The binder, an antibody Fv, covered a surface of helices and adjoining loops on a flavin reductase from Micromonosporaceae, where aliphatic and aromatic side chains lay among polar and charged ones.

Target sequence: MTRPHAPRRPHTPMRPSFRCRSCGAEWPCSPARLALLQLYEQDRPGLMIYLAAQLTRALQDLPTVHPTLLAGRIVYWVPRRPAP

Starting design: VH: EVQLVESGGGLVQPGGSLRLSCAASGFSVSNAAINWVRQAPGKGLEWVGEIFSLFGIVTTHYAESVKGRFTISRDDSKNSLYLQMNSLKTEDTAVYYCARENINSEGITDPREYMAPWGQGTTVTVSS VL: DIVMTQTPLSLSVTPGQPASISCKSSQSFSSKRELRGFNWVLQKPGQSPQRLIYEVSKRDSGVPDRFSGSGSGTDFTLKISRVEAEDVGVYYCMQFRSRFTFGQGTKLEIK

The two are predicted to dock like this:
């Protein structure tokens, strides 16, 4: 039995549309979000730096989308951790 | 409860100046995009300008009809915004509203909270 | 900016009859997050604007079920199944997926 969605096309954003290369949804799609959280599980600051860089690109690519909406879409979806 | 209350309207002569205030409660003005919207007598709604911030960088934008004459500012310590209107024209006569959109706030689960209810506005009359 | 184009700009409706208002946007609303920024607003005579429909299709508190909204992409519709006298006023579509923009308004009157 083959795995659904073998990772031949990763869930990364296409430019200038900022849609997912693999599934066509707005990036970050659900699979992209999960993959990013797993990849950066031990490196939250690294994740935030990566997403800030992507937000900069999205601001350039999607000038008719309000910057606060893009910030929510690209960055603020990341779950907060409870304080110890 | 989220609330925005406009004040500072009045009668002013052409070429004059006026400052409108927008007092916010129930949220921090630094965390939202706040807009000024106006409605001339018998006319539709017209966007005037906005103020928002991302990562500590404050940005303003203005409708072409007011650019260079109007300035939006924010006082985070008073949780308030201001619309400074200079070189007023009779065409600026309107009811002025402030309006918040907040569709990007973390933790909002009720879509009704994405936009504050409209207030009563404040009336500006520019005439000689 | 996103241009919102309403049709018709004026409606005169016999009480009890349906009404339909169209709003077309110059840009597509391509996700649920973007659709959160699409509202219908009613301004009754002598009053401030009041939200009627939020998130395309959801009625605000106290809005009768004869009001319904629908649409996606660039095409949005507000329907009133049976117009009543208290429905008179000007209906605006508006969006804040970008900078606030408004349709021209549709004035609803009773015949």
């Amino acid at each position: 039995m083959t795995r659904p969605h073998a990772p031949r096309r990763p869930h990364t954003p296409m430019r200038p549309s900022f849609r997912c290369r693999s599934c066509g949804a707005e990036w970050p799609c659900s699979p992209a979000r999960l993959a990013l959280l797993q990849l950066y599980e031990q490196d939250r600051p690294g994740l935030m730096i990566y997403l800030a860089a992507q937000l900069t690109r999205a601001l350039q690519d999607l000038p008719t989308v309000h910057p606060t909406l893009l910030a929510g879409r690209i960055v603020y979806w990341v779950p907060r951790r409870p304080a110890p | 409860e989220v609330q925005l209350v406009e004040s500072g309207g009045g009668l002013v002569q052409p070429g004059g100046s006026l400052r409108l205030s927008c007092a916010a409660s129930g949220f921090s003005v630094s965390n939202a995009a706040i807009n000024w919207v106006r409605q001339a007598p018998g006319k539709g709604l017209e966007w005037v300008g906005e103020i928002f911030s991302l990562f500590g960088i404050v940005t303003t934008h203005y409708a072409e009809s007011v650019k260079g004459r109007f300035t939006i500012s924010r006082d985070d310590s008073k949780n308030s915004l201001y619309l400074q209107m200079n070189s007023l024209k009779t065409e600026d006569t309107a009811v002025y509203y402030c309006a918040r959109e907040n569709i990007n706030s973390e933790g909002i689960t009720d879509p009704r909270e994405y936009m504050a209810p409209w207030g009563q506005g404040t009336t500006v009359t520019v005439s000689s | 900016d996103i241009v919102m184009t309403q049709t018709p700009l004026s409606l005169s409706v016999t009480p009890g009859q349906p009404a339909s208002i169209s709003c077309k946007s110059s840009q597509s609303f391509s996700s649920k997050r973007e659709l959160r920024g699409f509202n219908w607003v009613l301004q009754k005579p002598g009053q401030s604007p009041q939200r009627l429909i939020y998130e395309v299709s959801k009625r605000d508190s106290g809005v009768p079920d004869r009001f319904s909204g629908s649409g996606s992409g660039t095409d949005f519709t507000l329907k009133i199944s049976r117009v009543e006298a208290e429905d008179v006023g000007v209906y605006y579509c508006m969006q804040f997926r970008s900078r606030f923009t408004f349709g021209q308004g549709t004035k609803l009157e009773i015949k």

All structures, and all gains, losses and ties in binding, were computed rather than measured. Each variant was ranked against the parent, the best design up to that point. Binder residues carry H: or L: for the heavy or light chain, and target residues have no prefix. Numbering runs sequentially along each chain.

## Variant 1: L:R97I

The first edit examined was L:R97I, in CDR-L3, and it diminished predicted binding. Neither the starting design nor the variant could be placed reliably on the target, so contacts could not explain the cost. The arginine stayed.

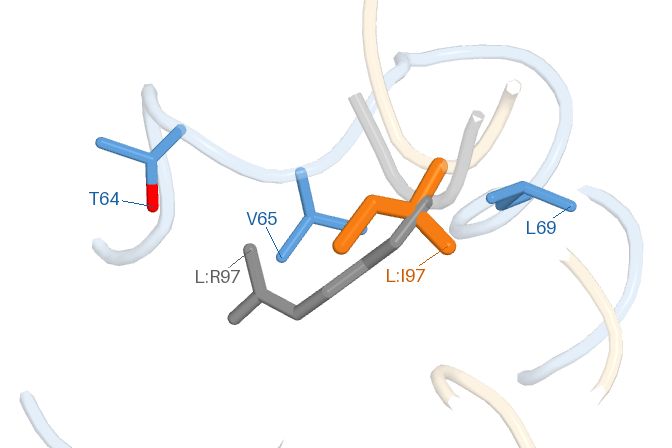
L:R97I, with the old side chain gray, the new one orange, and target Thr64, Val65 and Leu69 blue. In every panel, a dashed line is a polar contact in that particular model; some don't hold up in repeat predictions, and the text doesn't count them.

## Variant 2: H:F55L + H:N102P

For H:F55L + H:N102P, predicted binding was sharply up. The complex now had a credible pose, in which H:Leu55 of CDR-H2 packed against Ala52 and Val75, while H:Pro102 of CDR-H3 only grazed Thr68. Leucine may have fitted that hydrophobic patch better than the bulkier phenylalanine, and proline may have stiffened its loop, but their contributions could not be separated. Both were carried forward.

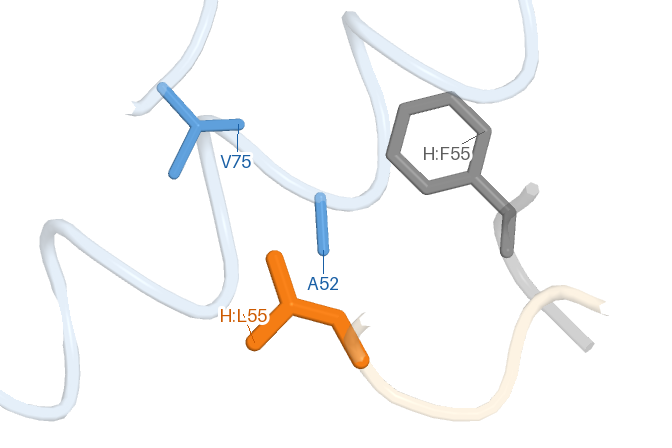
H:F55L beside target Ala52 and Val75, with the old binder laid onto the new pose.

## Variant 3: H:F52N

Following H:F52N, the modelled complex showed severely impaired binding. In the parent, this CDR-H2 phenylalanine lay against Pro67, Thr68 and Ala71; with asparagine, no dependable pose remained. A small polar amide probably could not replace the ring's broad nonpolar face, and the edit was dropped.

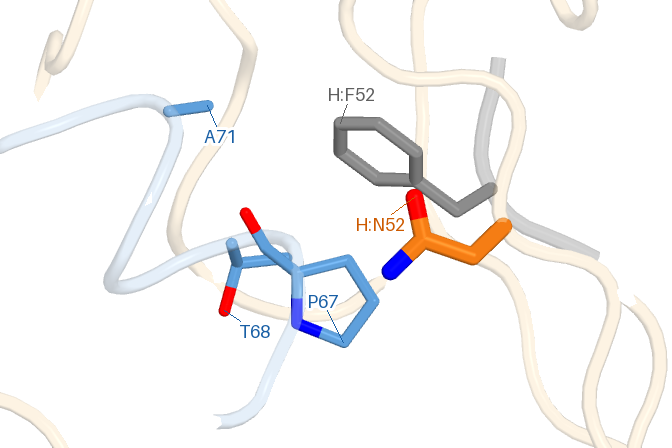
H:F52N beside target Pro67, Thr68 and Ala71, with the variant laid onto the parent's pose.

## Variant 4: L:E34D

With L:E34D, computed binding fell steeply, and the parent stood. This CDR-L1 glutamate had no persistent target contact, yet shortening it by one methylene left the binder's placement uncertain. The contacts did not explain the loss, though an effect on loop shape was possible.

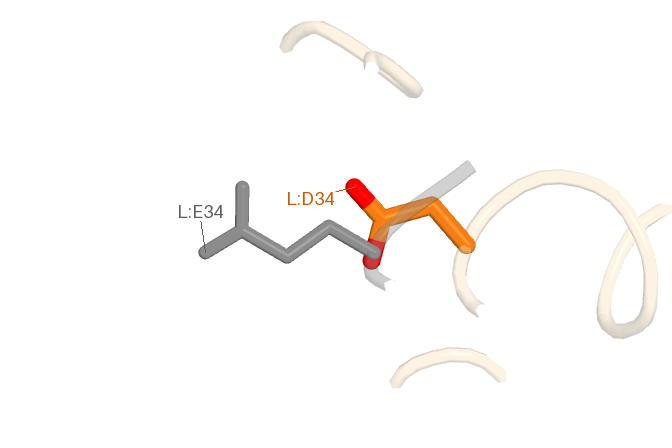
L:E34D, with no target residue near enough to draw.

## Variant 5: H:L54V

With H:L54V, the binder's predicted hold was essentially unchanged. Leucine and valine both rested against Tyr76 from CDR-H2, suggesting that a smaller hydrophobic group sufficed. H:Asn31 also gained a hydrogen bond to Tyr76, without net benefit. Leucine was kept.

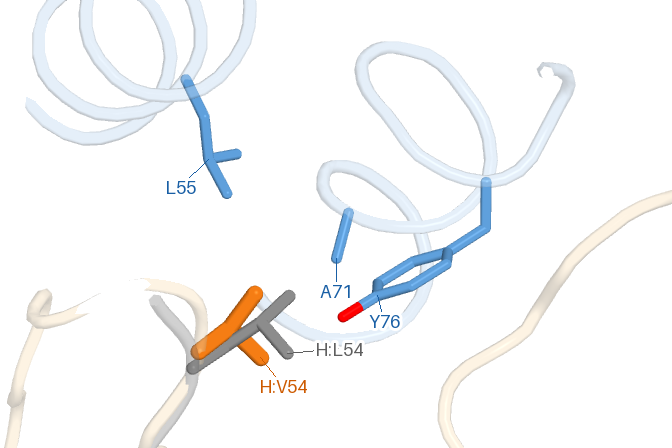
H:L54V with target Leu55, Ala71 and Tyr76.

## Variant 6: H:E101I

Set against the parent, H:E101I was predicted to bind better. The CDR-H3 glutamate had only brushed Thr68, whereas isoleucine packed against it. A nonpolar side chain plausibly suited the threonine's methyl group and avoided the cost of partly burying a charge. Elsewhere, L:Ser98 gained a hydrogen bond to the Thr64 backbone, and L:Phe100 lost its packing with His66. This variant became the parent.

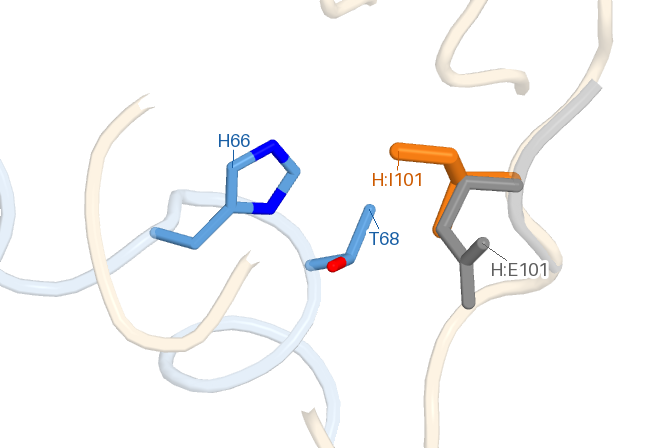
H:E101I with target His66 and Thr68.

## Variant 7: H:E50Q + H:L54M

Next came H:E50Q + H:L54M, both in CDR-H2, which greatly diminished predicted binding. In the parent, H:Glu50 had both hydrogen-bonded to and packed against His66, while H:Leu54 met Tyr76. The variant had no trustworthy pose, and this comparison alone could not assign the loss to either edit. Neither was kept.

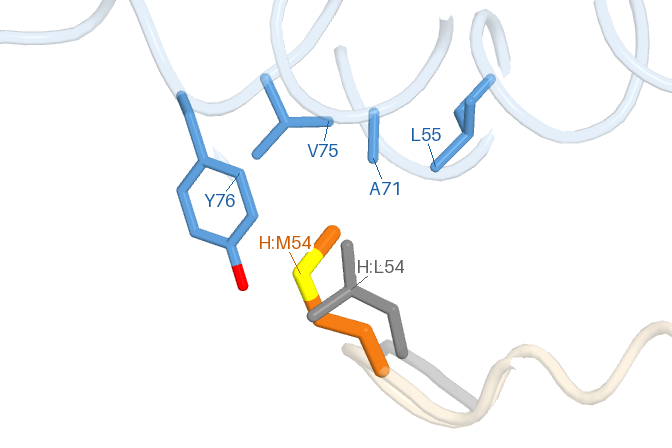
H:L54M with target Leu55, Ala71, Val75 and Tyr76.

## Variant 8: H:E50Q

For H:E50Q alone, computed binding was far down. The pose again became uncertain, so this edit sufficed for a loss like the previous one, leaving the methionine's effect unknown. Glutamine has nearly the shape of glutamate but no charge, which suggested that the hydrogen bond to His66 relied on a carboxylate. Glutamate stayed.

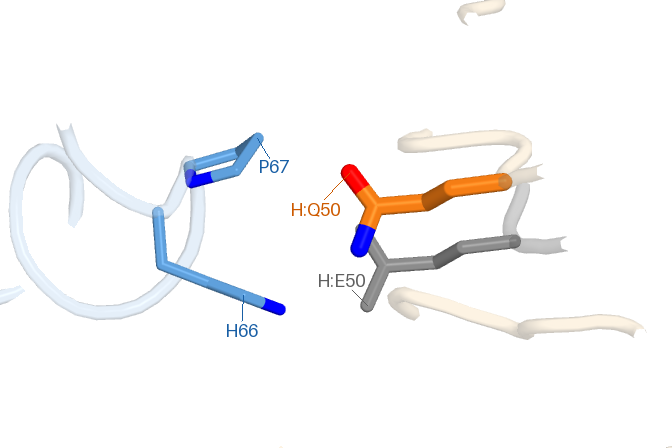
H:E50Q with target His66 and Pro67.

## Variant 9: L:F100V

Following L:F100V, the complex showed improved predicted binding. The CDR-L3 phenylalanine had no lasting target contact in the parent, and valine only skimmed His66. The new packing came from CDR-H3, where H:Ile101 reached His66 and H:Ile108 met Arg80. Removing the bulky ring may have let that loop settle closer. The edit was carried forward.

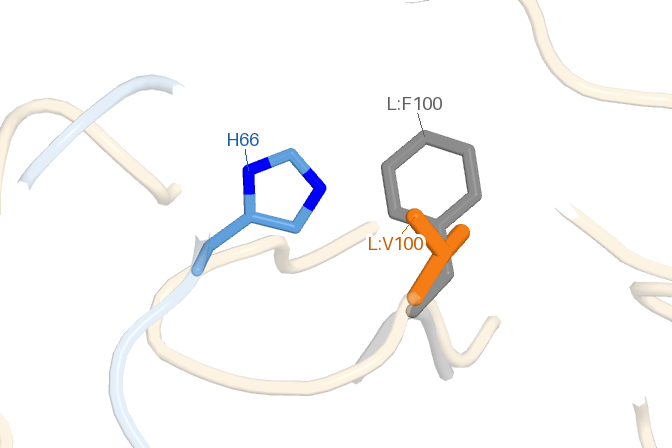
L:F100V with target His66.

## Variant 10: L:R33G + L:S98R

Under L:R33G + L:S98R, expected binding dropped a long way. In CDR-L1, L:Arg33 had formed a salt bridge with Glu26 and packed against Leu69 and Arg73, despite the nearby positive charges of target Arg33 and Arg73. Glycine kept only a faint contact with Leu69.

In CDR-L3, L:Arg98 packed against Thr64 in place of serine's hydrogen bond to its backbone. L:Arg99 gained a hydrogen bond to the Pro63 backbone, while H:Ile108 lost Arg80. Losing the L:Arg33 side chain was a plausible cause, but neither edit was tested alone. Both were discarded.

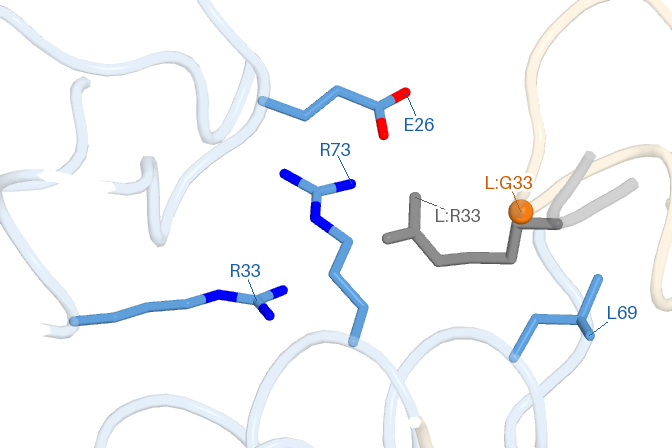
L:R33G with target Glu26, Arg33, Leu69 and Arg73.

## Variant 11: H:L55V

With H:L55V, the modelled hold on the target loosened. Leucine had spanned Ala52 and Val75, whereas valine reached only Ala52, and nearby H:Ile57 lost its own contact with that alanine. Unlike H:54, this position apparently needed leucine's extra reach, and the parent was retained.

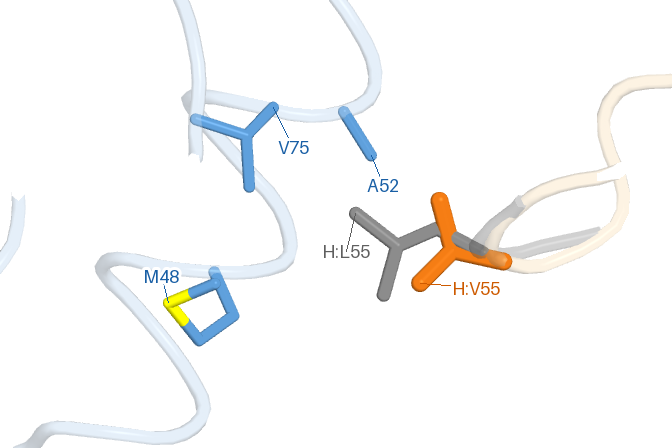
H:L55V with target Met48, Ala52 and Val75.

## Variant 12: H:E50T + L:F96H

Compared with the parent, H:E50T + L:F96H was predicted to bind far worse and was set aside. Threonine, short and uncharged, lost the glutamate's hydrogen bond and packing with His66. In CDR-L3, histidine preserved the phenylalanine's contact with His66 but not with Leu69. H:His61 gained packing against Pro67, and H:Ile108 lost Arg80. The result fitted a need for the H:Glu50 carboxylate, although the pair did not isolate it.

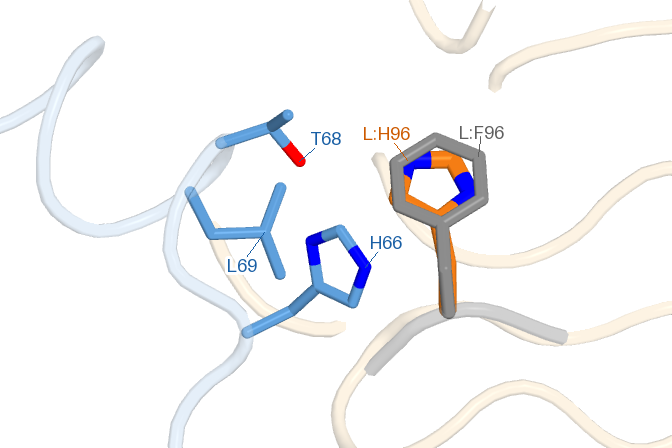
L:F96H with target His66, Thr68 and Leu69.

## Variant 13: H:I103L + H:N104M

The CDR-H3 pair H:I103L + H:N104M left predicted binding largely unaffected. Leucine kept isoleucine's contacts with Thr68 and Tyr76 but lost Ala71. Methionine lay against Tyr76 and Arg80, whereas asparagine had met Leu69. These exchanges may have balanced, and neither edit was adopted.

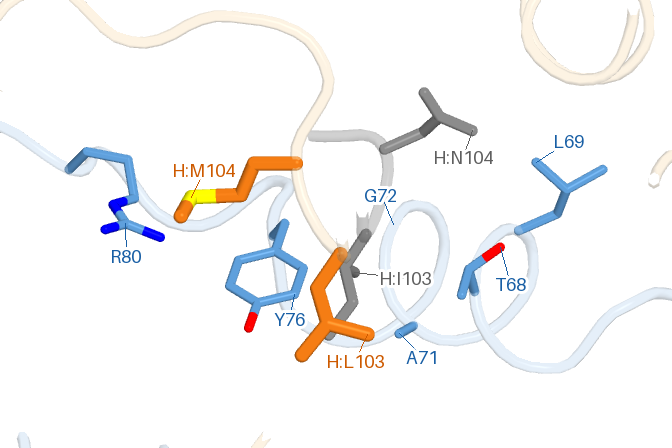
H:I103L + H:N104M with target Thr68, Leu69, Ala71, Gly72, Tyr76 and Arg80.

## Variant 14: L:F96R

For L:F96R, computed binding was roughly flat. Arginine retained the ring's packing against His66 and Leu69 and added a hydrogen bond to Thr68. The cost of drawing a charge away from water may have offset that bond. Phenylalanine stayed.

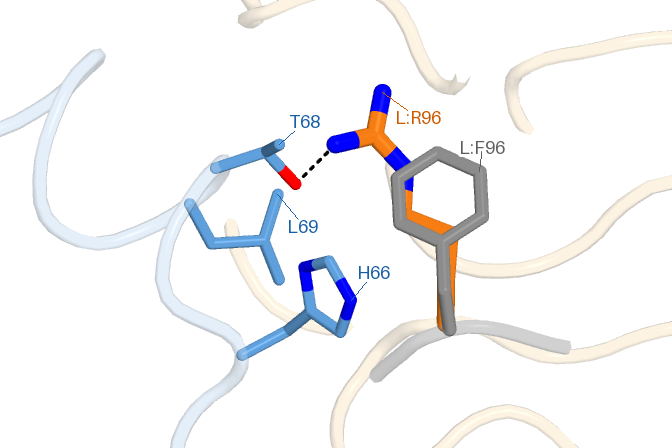
L:F96R with target His66, Thr68 and Leu69.

## Variant 15: L:F96H

Following L:F96H alone, predicted binding was about unchanged, and the parent stood. Histidine again met His66 but not Leu69. Packing was also lost between H:Phe52 and Thr68, H:Ile108 and Arg80, and L:Arg33 and Leu69, apparently at little cost. This tolerance pointed to H:E50T as the main source of the loss in variant 12.

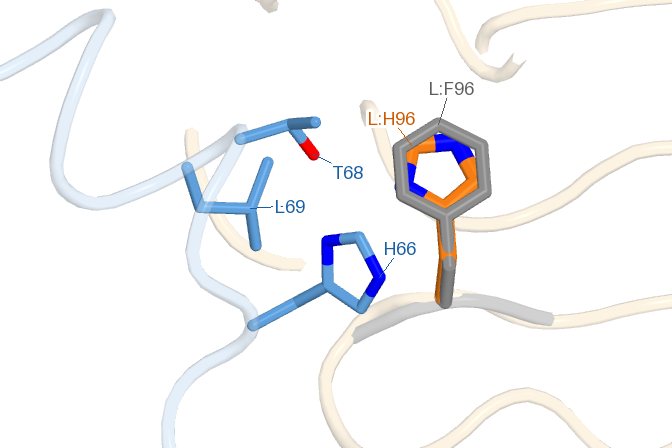
L:F96H as a single edit, with target His66, Thr68 and Leu69.

## Variant 16: H:N104R + H:S105E

With H:N104R + H:S105E, expected binding stayed about where it was. In CDR-H3, arginine gave up asparagine's contact with Leu69, while glutamate still packed against Tyr76 but lacked serine's hydrogen bond to its backbone. Those interactions were perhaps minor, or compensated in ways the contacts did not show. The pair was not kept.

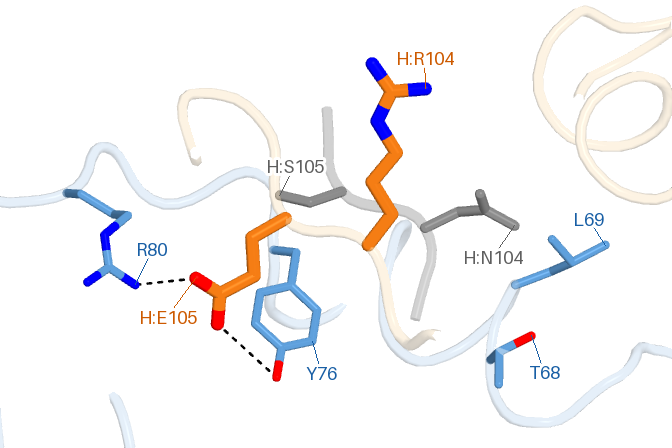
H:N104R + H:S105E with target Thr68, Leu69, Tyr76 and Arg80.

## The final design and its interface

The highest-ranked design was variant 9, carrying H:F55L + H:E101I + H:N102P + L:F100V. It was predicted to bind far better than the start, with a confidently modelled interface.

Final design: VH: EVQLVESGGGLVQPGGSLRLSCAASGFSVSNAAINWVRQAPGKGLEWVGEIFSLLGIVTTHYAESVKGRFTISRDDSKNSLYLQMNSLKTEDTAVYYCARIPINSEGITDPREYMAPWGQGTTVTVSS VL: DIVMTQTPLSLSVTPGQPASISCKSSQSFSSKRELRGFNWVLQKPGQSPQRLIYEVSKRDSGVPDRFSGSGSGTDFTLKISRVEAEDVGVYYCMQFRSRVTFGQGTKLEIK

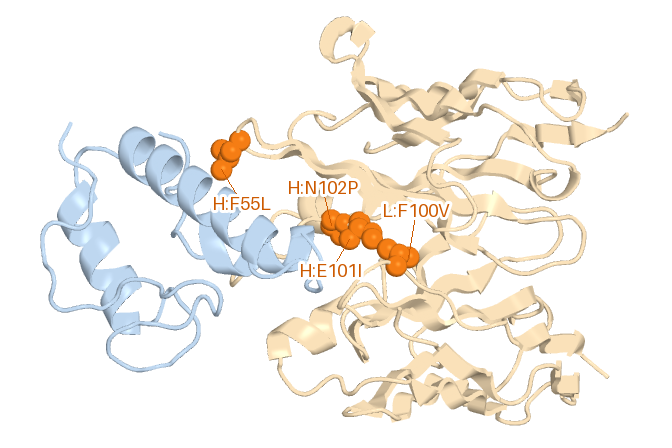
The whole final complex, with the target pale blue, the binder pale orange, and side chains that differ from the start as orange spheres.

The predictions favored nonpolar packing along the target from His66 to Tyr76 and across to Ala52: an aromatic ring at H:52, leucine at H:55, and isoleucine over glutamate at H:101. They also favored glutamate at H:50 to hydrogen-bond with His66, and valine over phenylalanine at L:100. Proline at H:102 and the arginine at L:33 that paired with Glu26 were supported only by double edits. CDR-H3 added salt bridges from H:Glu106 to target Arg33 and from H:Glu113 to Arg80, neither of them tested.

There was latitude for valine at H:54, arginine or histidine at L:96, and the paired changes at H:103 to H:105. The predictions argued against neutralizing H:Glu50, making H:52 small and polar, or shortening H:Leu55. They also disfavored L:E34D and L:R97I, for reasons the contacts did not reveal.